# Side-chain changes in a nanobody against a Clostridia protein probably involved in Fe2+ transport

The target surface considered here is largely greasy, broken by glycine-rich loops and ringed by basic side chains. It belongs to a Clostridia protein probably involved in Fe2+ transport, and the binder is a single-domain antibody (nanobody). Poses and rankings alike were computed, not measured in the laboratory, so whether any design truly binds is unknown.

Target sequence: MLKKGGIVLPLSMLPPGKKAVVVDIIGGESIRRRLIDMGIVRGVEILVVKNDVGPLIVGVGEMRFALGFGMAQKILVEEL

Starting binder sequence: EVQLVESGGGLVQAGGSLRLSCVASGITIRYNFMAWYRQPPGNERDWVATIFGGDAVYADSVKGRFTVSRDNAKNTLYLQMNSLEPEDTATYYCWDFQTRIWGQGTLVTVSS

A model of the two together, with the target as the first chain:
Amino acid sequence: MLKKGGIVLPLSMLPPGKKAVVVDIIGGESIRRRLIDMGIVRGVEILVVKNDVGPLIVGVGEMRFALGFGMAQKILVEEL
Amino acid sequence: EVQLVESGGGLVQAGGSLRLSCVASGITIRYNFMAWYRQPPGNERDWVATIFGGDAVYADSVKGRFTVSRDNAKNTLYLQMNSLEPEDTATYYCWDFQTRIWGQGTLVTVSS
Repeated sequence: MLKKGGIVLPLSMLPPGKKAVVVDIIGGESIRRRLIDMGIVRGVEILVVKNDVGPLIVGVGEMRFALGFGMAQKILVEEL
Repeated sequence: EVQLVESGGGLVQAGGSLRLSCVASGITIRYNFMAWYRQPPGNERDWVATIFGGDAVYADSVKGRFTVSRDNAKNTLYLQMNSLEPEDTATYYCWDFQTRIWGQGTLVTVSS
């Protein structure tokens, strides 16, 4: 069921301070399982805390994670 | 100069199939994030699918019916649309996240 308007893009492209909702994970079961262990699944809200040329720092609820750029590229989100 | 040109749209009966093409120039699409979007008449543009590397993900409304692929030799992105429904009627756009360029779109009309 499509909703209005939002651009779906890799999490790695969001600036700091933005919130987004996970649309899907690009890749096979290995990456999905790793992200599930971090609470990153479709429908989950992620806050981008820091985004520099290296790892992203993201928030899922009260938890904070460092995500490598390659991993963050595979998380598709819709910006809130 | 970067251009994306969609083609392959047209009128098709419900249950039918179409293949849309998006020919890119000014960029090489081989390793890029590329996406298809659609804009139903009078509505906002909606995400359809994204491809990166050898993997693609789809909106729930098209999963199982639509397939994204690319032909690197032709620098062309495809959208194969099967089991089309009137709700799929829209102008379809390809999109390149690196350049943030949209194509001009190709209209798909699905009649019942």

Numbering runs sequentially along each chain. On the target, Leu2, Ile7, Val8, Leu9, Pro10, Met13, Ile25, Ile26 and Leu76 supply the greasy area. Lys4, Arg32, Arg42 and Lys74 supply positive charge, and Asp24 is the only acid. The model placed the starting binder with too little confidence for its contacts to be read. Each variant was compared with the baseline, meaning the best design so far.

## 1. F33L and D55T

Phe33 lies in the binder's first hypervariable loop (CDR1) and Asp55 in its second (CDR2). What either touched in the baseline could not be said. Swapping in F33L and D55T was predicted to give a weaker binder, and the baseline stayed. The new pose was also unreliable. Loss of the aromatic ring or of the acid may have hurt; the pair does not separate them.

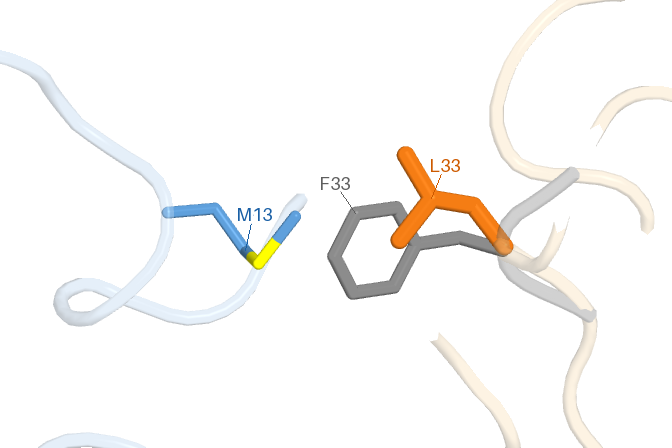
Close-up of F33L near target Met13, with the old side chain gray, the new one orange, the target blue, and the old binder laid onto the new pose. Only one of the repeated predictions is pictured each time, with dashes for its possible hydrogen bonds; the description keeps to bonds found in a majority of the models.

## 2. T50M and V57F

Both changes enlarged CDR2 side chains, at Thr50 and Val57, whose baseline contacts were unresolved. Under T50M and V57F, predicted affinity for the target went down, so neither was kept. No dependable contacts emerged. Added bulk may have fitted poorly, though at which position is unknown.

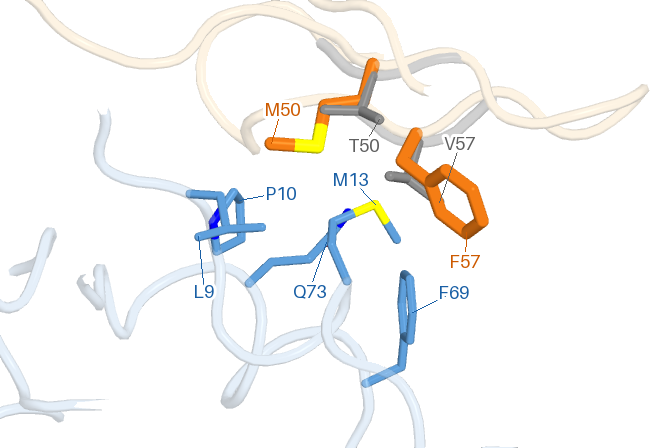
Close-up of V57F and T50M near target Leu9, Pro10, Met13, Phe69 and Gln73, with the old binder laid onto the new pose.

## 3. F33R and F97L

Here the CDR1 ring at Phe33 gave way to a long, charged side chain, and Phe97, in the third loop (CDR3), to a smaller greasy one. The baseline model could not show what either phenylalanine touched. With F33R and F97L in place, the target was predicted to be engaged worse than by the baseline, which was retained. The new placement was equally uncertain. A positive charge is a doubtful match for a greasy, partly basic surface, but F97L may have contributed.

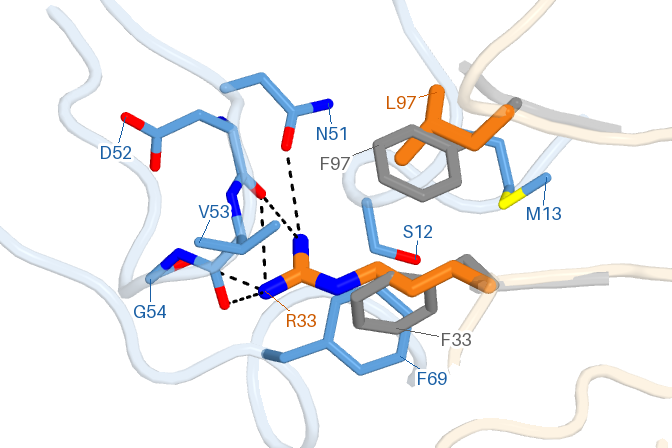
Close-up of F33R and F97L near target Ser12, Met13, Asn51, Asp52, Val53, Gly54 and Phe69, with the old binder laid onto the new pose.

## 4. F33V

This variant changed Phe33 alone, to a small, branched side chain; the baseline role of the ring remained unreadable. Swapping in F33V was expected to leave a weaker binder, and the change was dropped. With no reliable pose, contacts cannot explain the result, but valine offers much less greasy surface than phenylalanine.

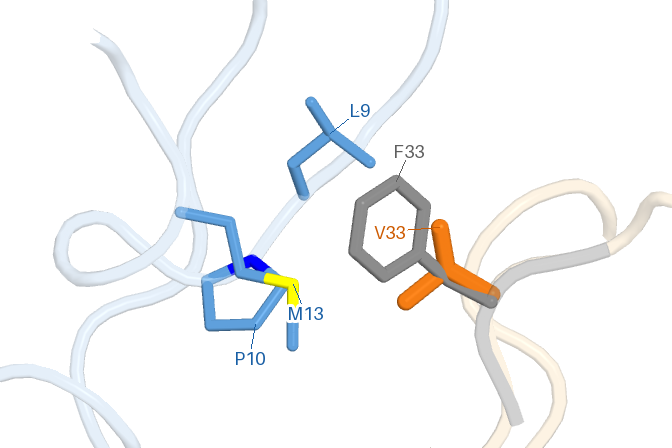
Close-up of F33V near target Leu9, Pro10 and Met13, with the old binder laid onto the new pose.

## 5. T50S

Thr50 in CDR2 became serine, which keeps the hydroxyl and loses a methyl group. Its baseline contacts were still undefined. Under T50S, predicted affinity went down, and threonine was kept. The new contacts could not be trusted either; the missing methyl is the only chemical difference, so it may have mattered.

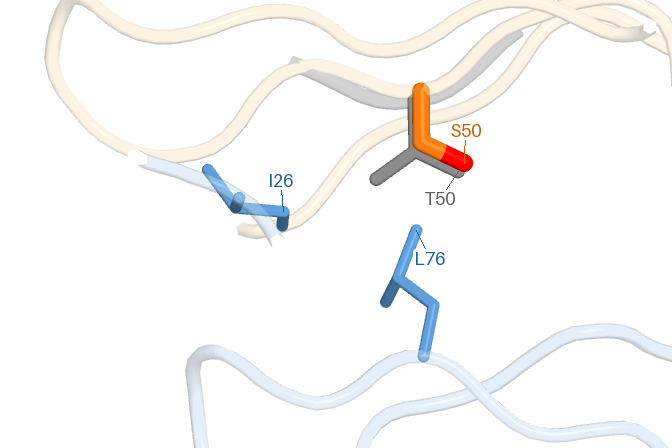
Close-up of T50S near target Ile26 and Leu76.

## 6. F33V and V57L

F33V returned, now joined by V57L, a slightly larger greasy side chain in CDR2. Neither original residue had a contact that could be assigned. With both changes in place, the target was predicted to be engaged worse than by the baseline, which carried on. The pose stayed unclear. F33V had already ranked worse alone, so this variant says little about leucine at position 57.

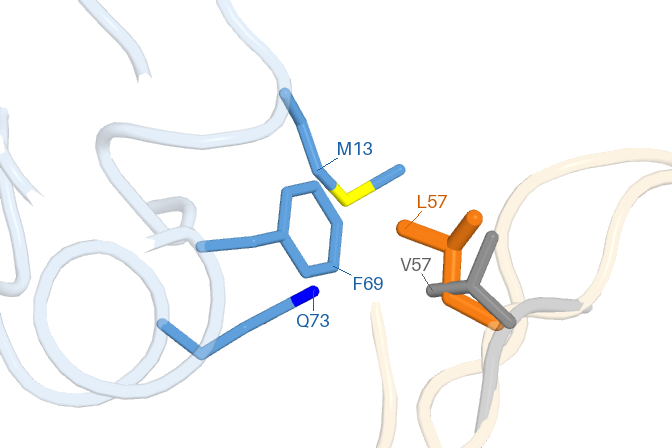
Close-up of V57L near target Met13, Phe69 and Gln73, with the old binder laid onto the new pose.

## 7. F33I

Phe33 was exchanged for isoleucine, greasy and branched but without a ring. As before, the baseline gave no trustworthy partners for the phenylalanine. Swapping in F33I was predicted to make a weaker binder, and it was not adopted. Confidence in the new pose was again low. As with valine, the loss of aromatic surface is a plausible cause.

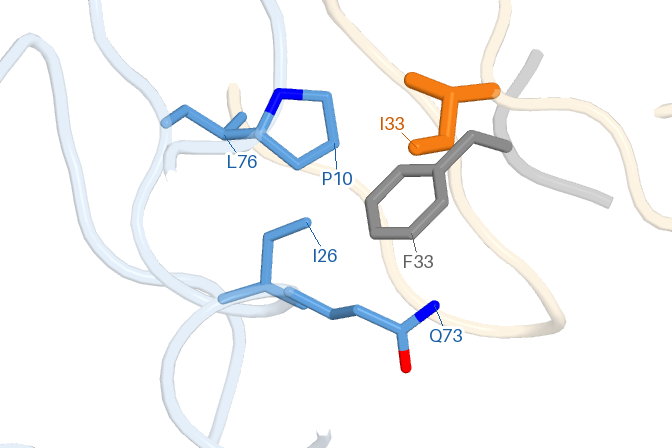
Close-up of F33I near target Pro10, Ile26, Gln73 and Leu76.

## 8. F33I and F97Y

F33I was combined with F97Y, which adds a hydroxyl to the CDR3 ring. The baseline contacts of both phenylalanines were unknown. Under F33I and F97Y, predicted affinity went down, and the baseline was unchanged. Nothing firm could be read from the new pose. F33I had ranked worse alone, so the effect of tyrosine at position 97 stays unresolved.

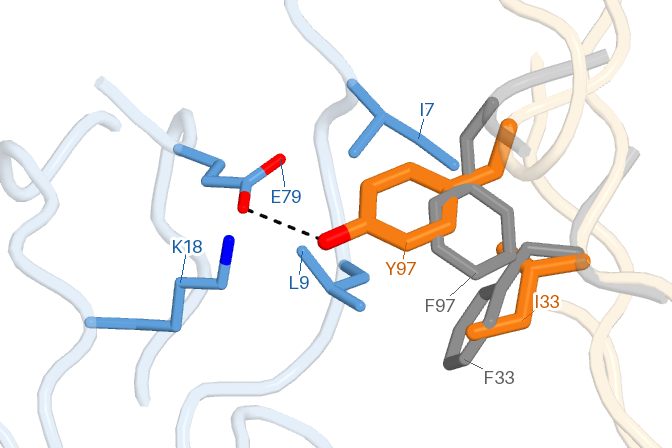
Close-up of F97Y and F33I near target Ile7, Leu9, Lys18 and Glu79, with the old binder laid onto the new pose.

## 9. T50N

Thr50 was replaced by asparagine, a more polar side chain with an amide; what the threonine had touched was not established. With T50N in place, the target was predicted to be engaged worse than by the baseline, so the change was set aside. The contacts remained unreadable. Extra polarity may suit a greasy surface poorly.

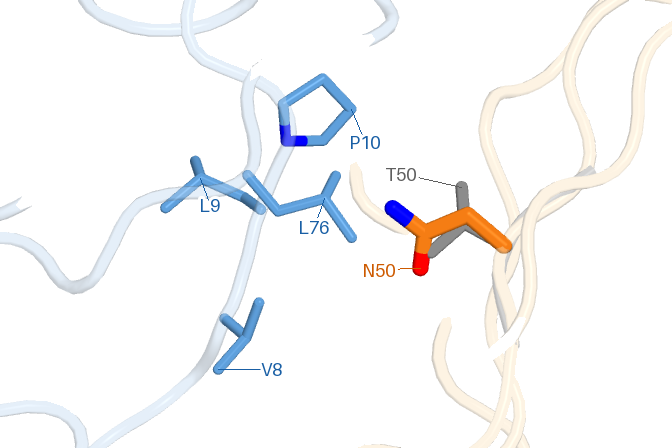
Close-up of T50N near target Val8, Leu9, Pro10 and Leu76, with the old binder laid onto the new pose.

## 10. T50Y

The same CDR2 position now received a large aromatic side chain in place of Thr50, whose partners were still undetermined. Swapping in T50Y was predicted to produce a weaker binder, and threonine stayed. The new model settled on no dependable placement. Tyrosine is much bulkier than threonine, so crowding is possible but cannot be confirmed.

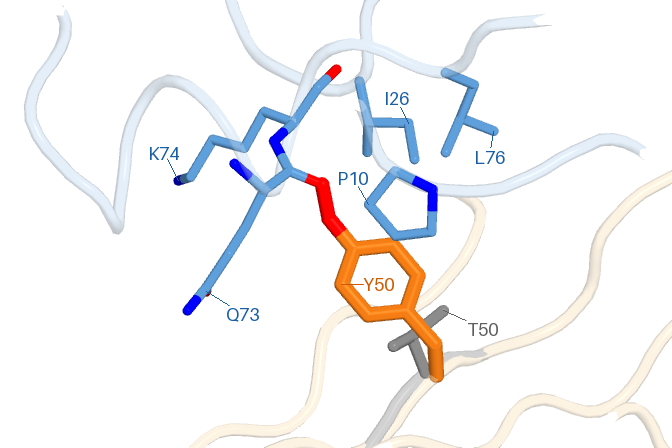
Close-up of T50Y near target Pro10, Ile26, Gln73, Lys74 and Leu76, with the old binder laid onto the new pose.

## 11. Y31F and Y58F

Tyr31 in CDR1 and Tyr58 in CDR2 each lost a hydroxyl and kept the ring. Their baseline contacts could not be read. Under Y31F and Y58F, predicted affinity went up, and the pair formed the new baseline. Neither phenylalanine held a lasting contact with the target, so contacts do not explain the gain, nor can it be assigned to one change.

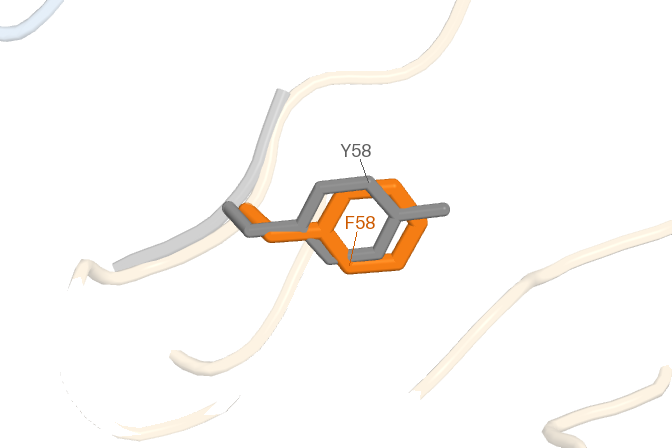
Close-up of Y58F, with no target residue near enough to be drawn.

## 12. R30E and R100K

Arg30 in CDR1 had no steady partner on the target, while Arg100 in CDR3 only grazed target Leu9. The changes reversed the charge at position 30 and kept it at position 100. With R30E and R100K in place, the target was predicted to be engaged better than by the baseline, and both were carried forward. Neither new side chain made a steady contact, although the binder's Phe52 now rested against target Gln73. Less positive charge facing a partly basic surface may have helped.

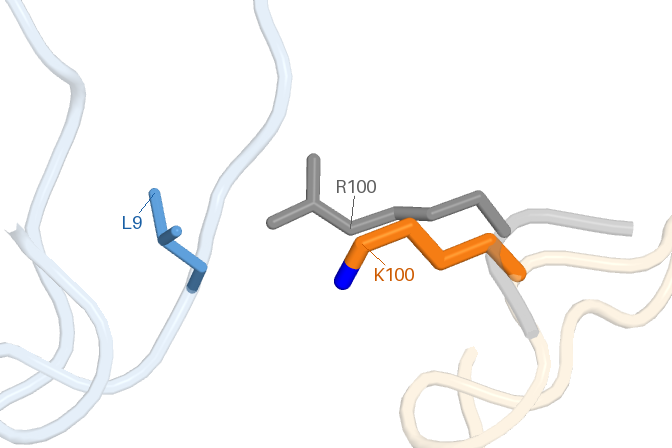
Close-up of R100K near target Leu9.

## 13. K100R

Lys100, which had no steady contact, was returned to arginine while Glu30 remained. Swapping in K100R was predicted to give a binder equal to the baseline, so lysine was kept. Arg100 lightly touched target Leu9 and Met13, with no predicted benefit. Since Glu30 with either basic residue ranked about the same, R30E probably accounted for most of the preceding gain.

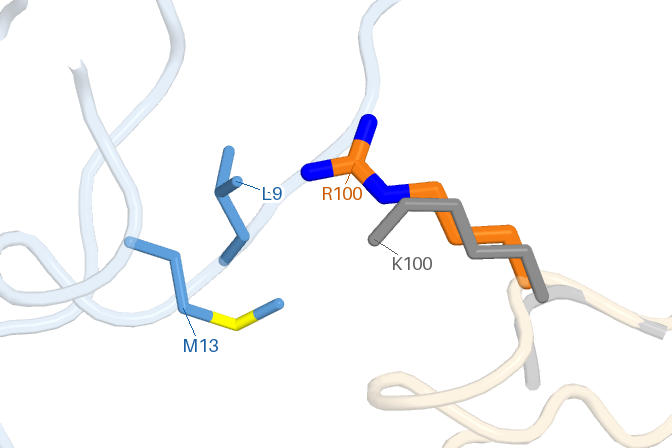
Close-up of K100R near target Leu9 and Met13.

## 14. F97V

In the baseline, the CDR3 ring of Phe97 lay against target Leu9, Pro10 and Met13. Valine is smaller but still greasy. Under F97V, predicted affinity went up by a large margin, and the change joined the baseline. Val97 kept Pro10 and Met13, while the binder's Trp95 took up contact with Leu9. The smaller side chain may have made room for the tryptophan.

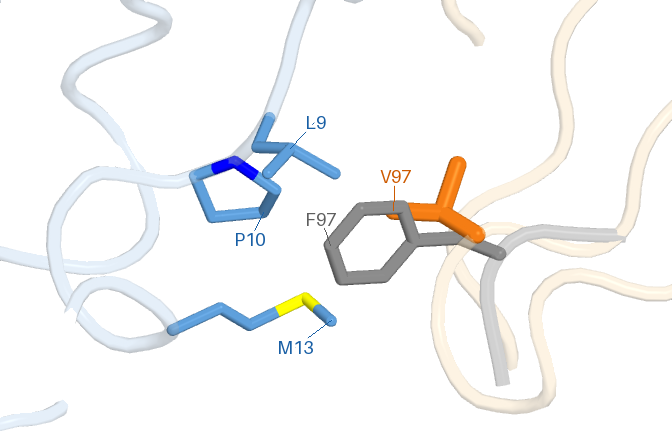
Close-up of F97V near target Leu9, Pro10 and Met13.

## 15. F33Y and K100R

Phe33 now had readable contacts, against target Pro10 and Gln73, and Lys100 lightly touched Met13. F33Y added a hydroxyl, and K100R restored arginine. With these changes in place, the target was predicted to be engaged worse than by the baseline, which stood. Tyr33 kept Pro10 and its side chain hydrogen-bonded to the backbone of Gln73; Arg100 grazed Leu9. Meanwhile Trp95 lost Leu9, and Val97 exchanged Pro10 for Leu9. The new hydrogen bond may not have repaid that rearrangement, whichever change caused it.

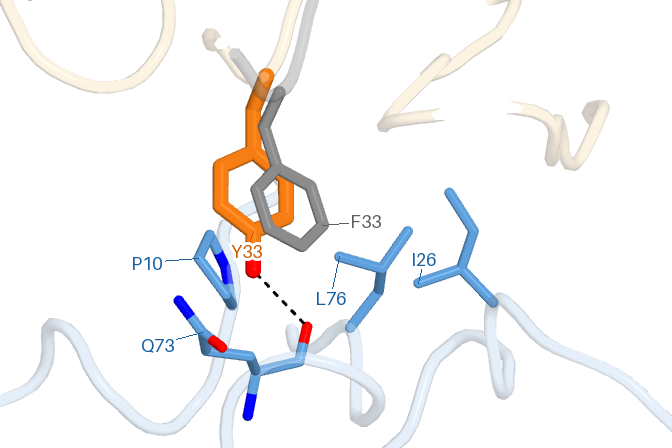
Close-up of F33Y near target Pro10, Ile26, Gln73 and Leu76.

## 16. V97M

Val97, resting on target Pro10 and Met13, was replaced by the longer, more flexible methionine. Swapping in V97M was predicted to leave a weaker binder, and valine was kept. Met97 touched Leu9 as well as Pro10 and Met13, so its reach was not the problem. Holding a flexible side chain in place may have cost more than the extra contact returned.

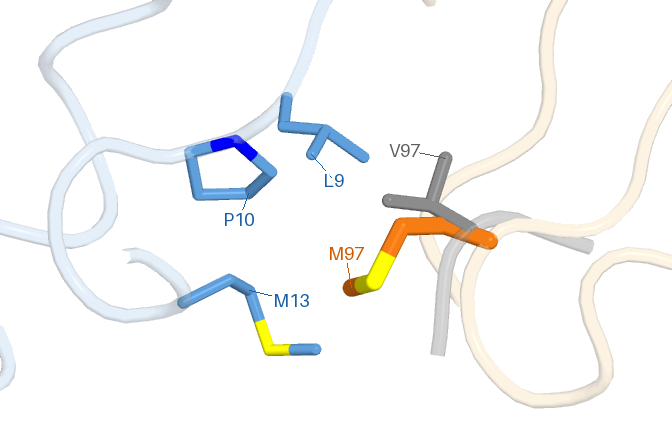
Close-up of V97M near target Leu9, Pro10 and Met13.

## The best design and what the target wants

The overall best was the variant that introduced F97V, carrying Y31F, Y58F, R30E and R100K as well. It ranked far above the starting design, with a confidently predicted interface.

Final binder sequence: EVQLVESGGGLVQAGGSLRLSCVASGITIEFNFMAWYRQPPGNERDWVATIFGGDAVFADSVKGRFTVSRDNAKNTLYLQMNSLEPEDTATYYCWDVQTKIWGQGTLVTVSS

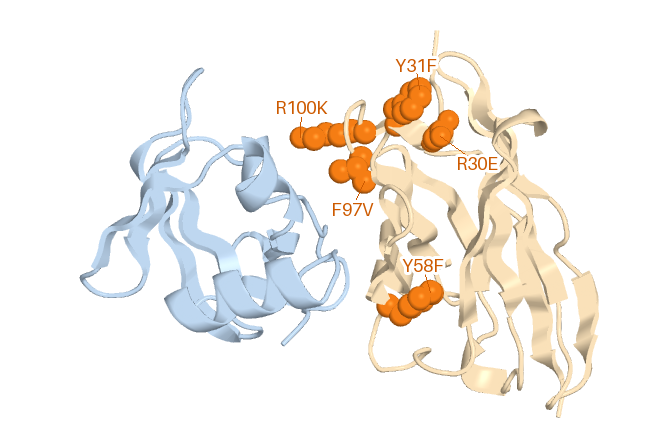
The whole final complex, with the target pale blue, the binder pale orange, and the side chains that differ from the start shown as orange spheres.

The predictions favor a greasy center built from CDR1 and CDR3. Position 33 wants phenylalanine, against target Pro10 and Gln73: valine and isoleucine each ranked worse alone, while leucine, arginine and tyrosine did so only alongside other changes. Position 97 wants compact valine on Pro10 and Met13, which leaves Leu9 and Ile7 to Trp95. Phenylalanine and methionine were both predicted to be weaker there.

In CDR2, position 50 favors threonine, which meets Leu76. Serine, asparagine and tyrosine each ranked worse alone, and methionine did so in a pair. Val57 lies against Asp24 and Ile26, and Asp55 against Ile26 and Gly27; their replacements were tried only in combination, so keeping them is the cautious choice.

The framework, never varied, also contributes. Trp47 covers Leu2, Val8 and Val23, while Tyr37 meets Ile7 and hydrogen-bonds to the backbone of Val8. Arg45 pairs backbone to backbone with Gly5. Asp46 and Asp60 form salt bridges with target Lys4 and Arg42, so acids suit the basic rim.

What to avoid is surplus positive charge: R30E probably helped, and the binder's Lys63 still sits close to target Arg42, an untested spot for improvement. Position 100 tolerates lysine or arginine. Removing the hydroxyls at positions 31 and 58 was favorable as a pair, for reasons the contacts do not reveal.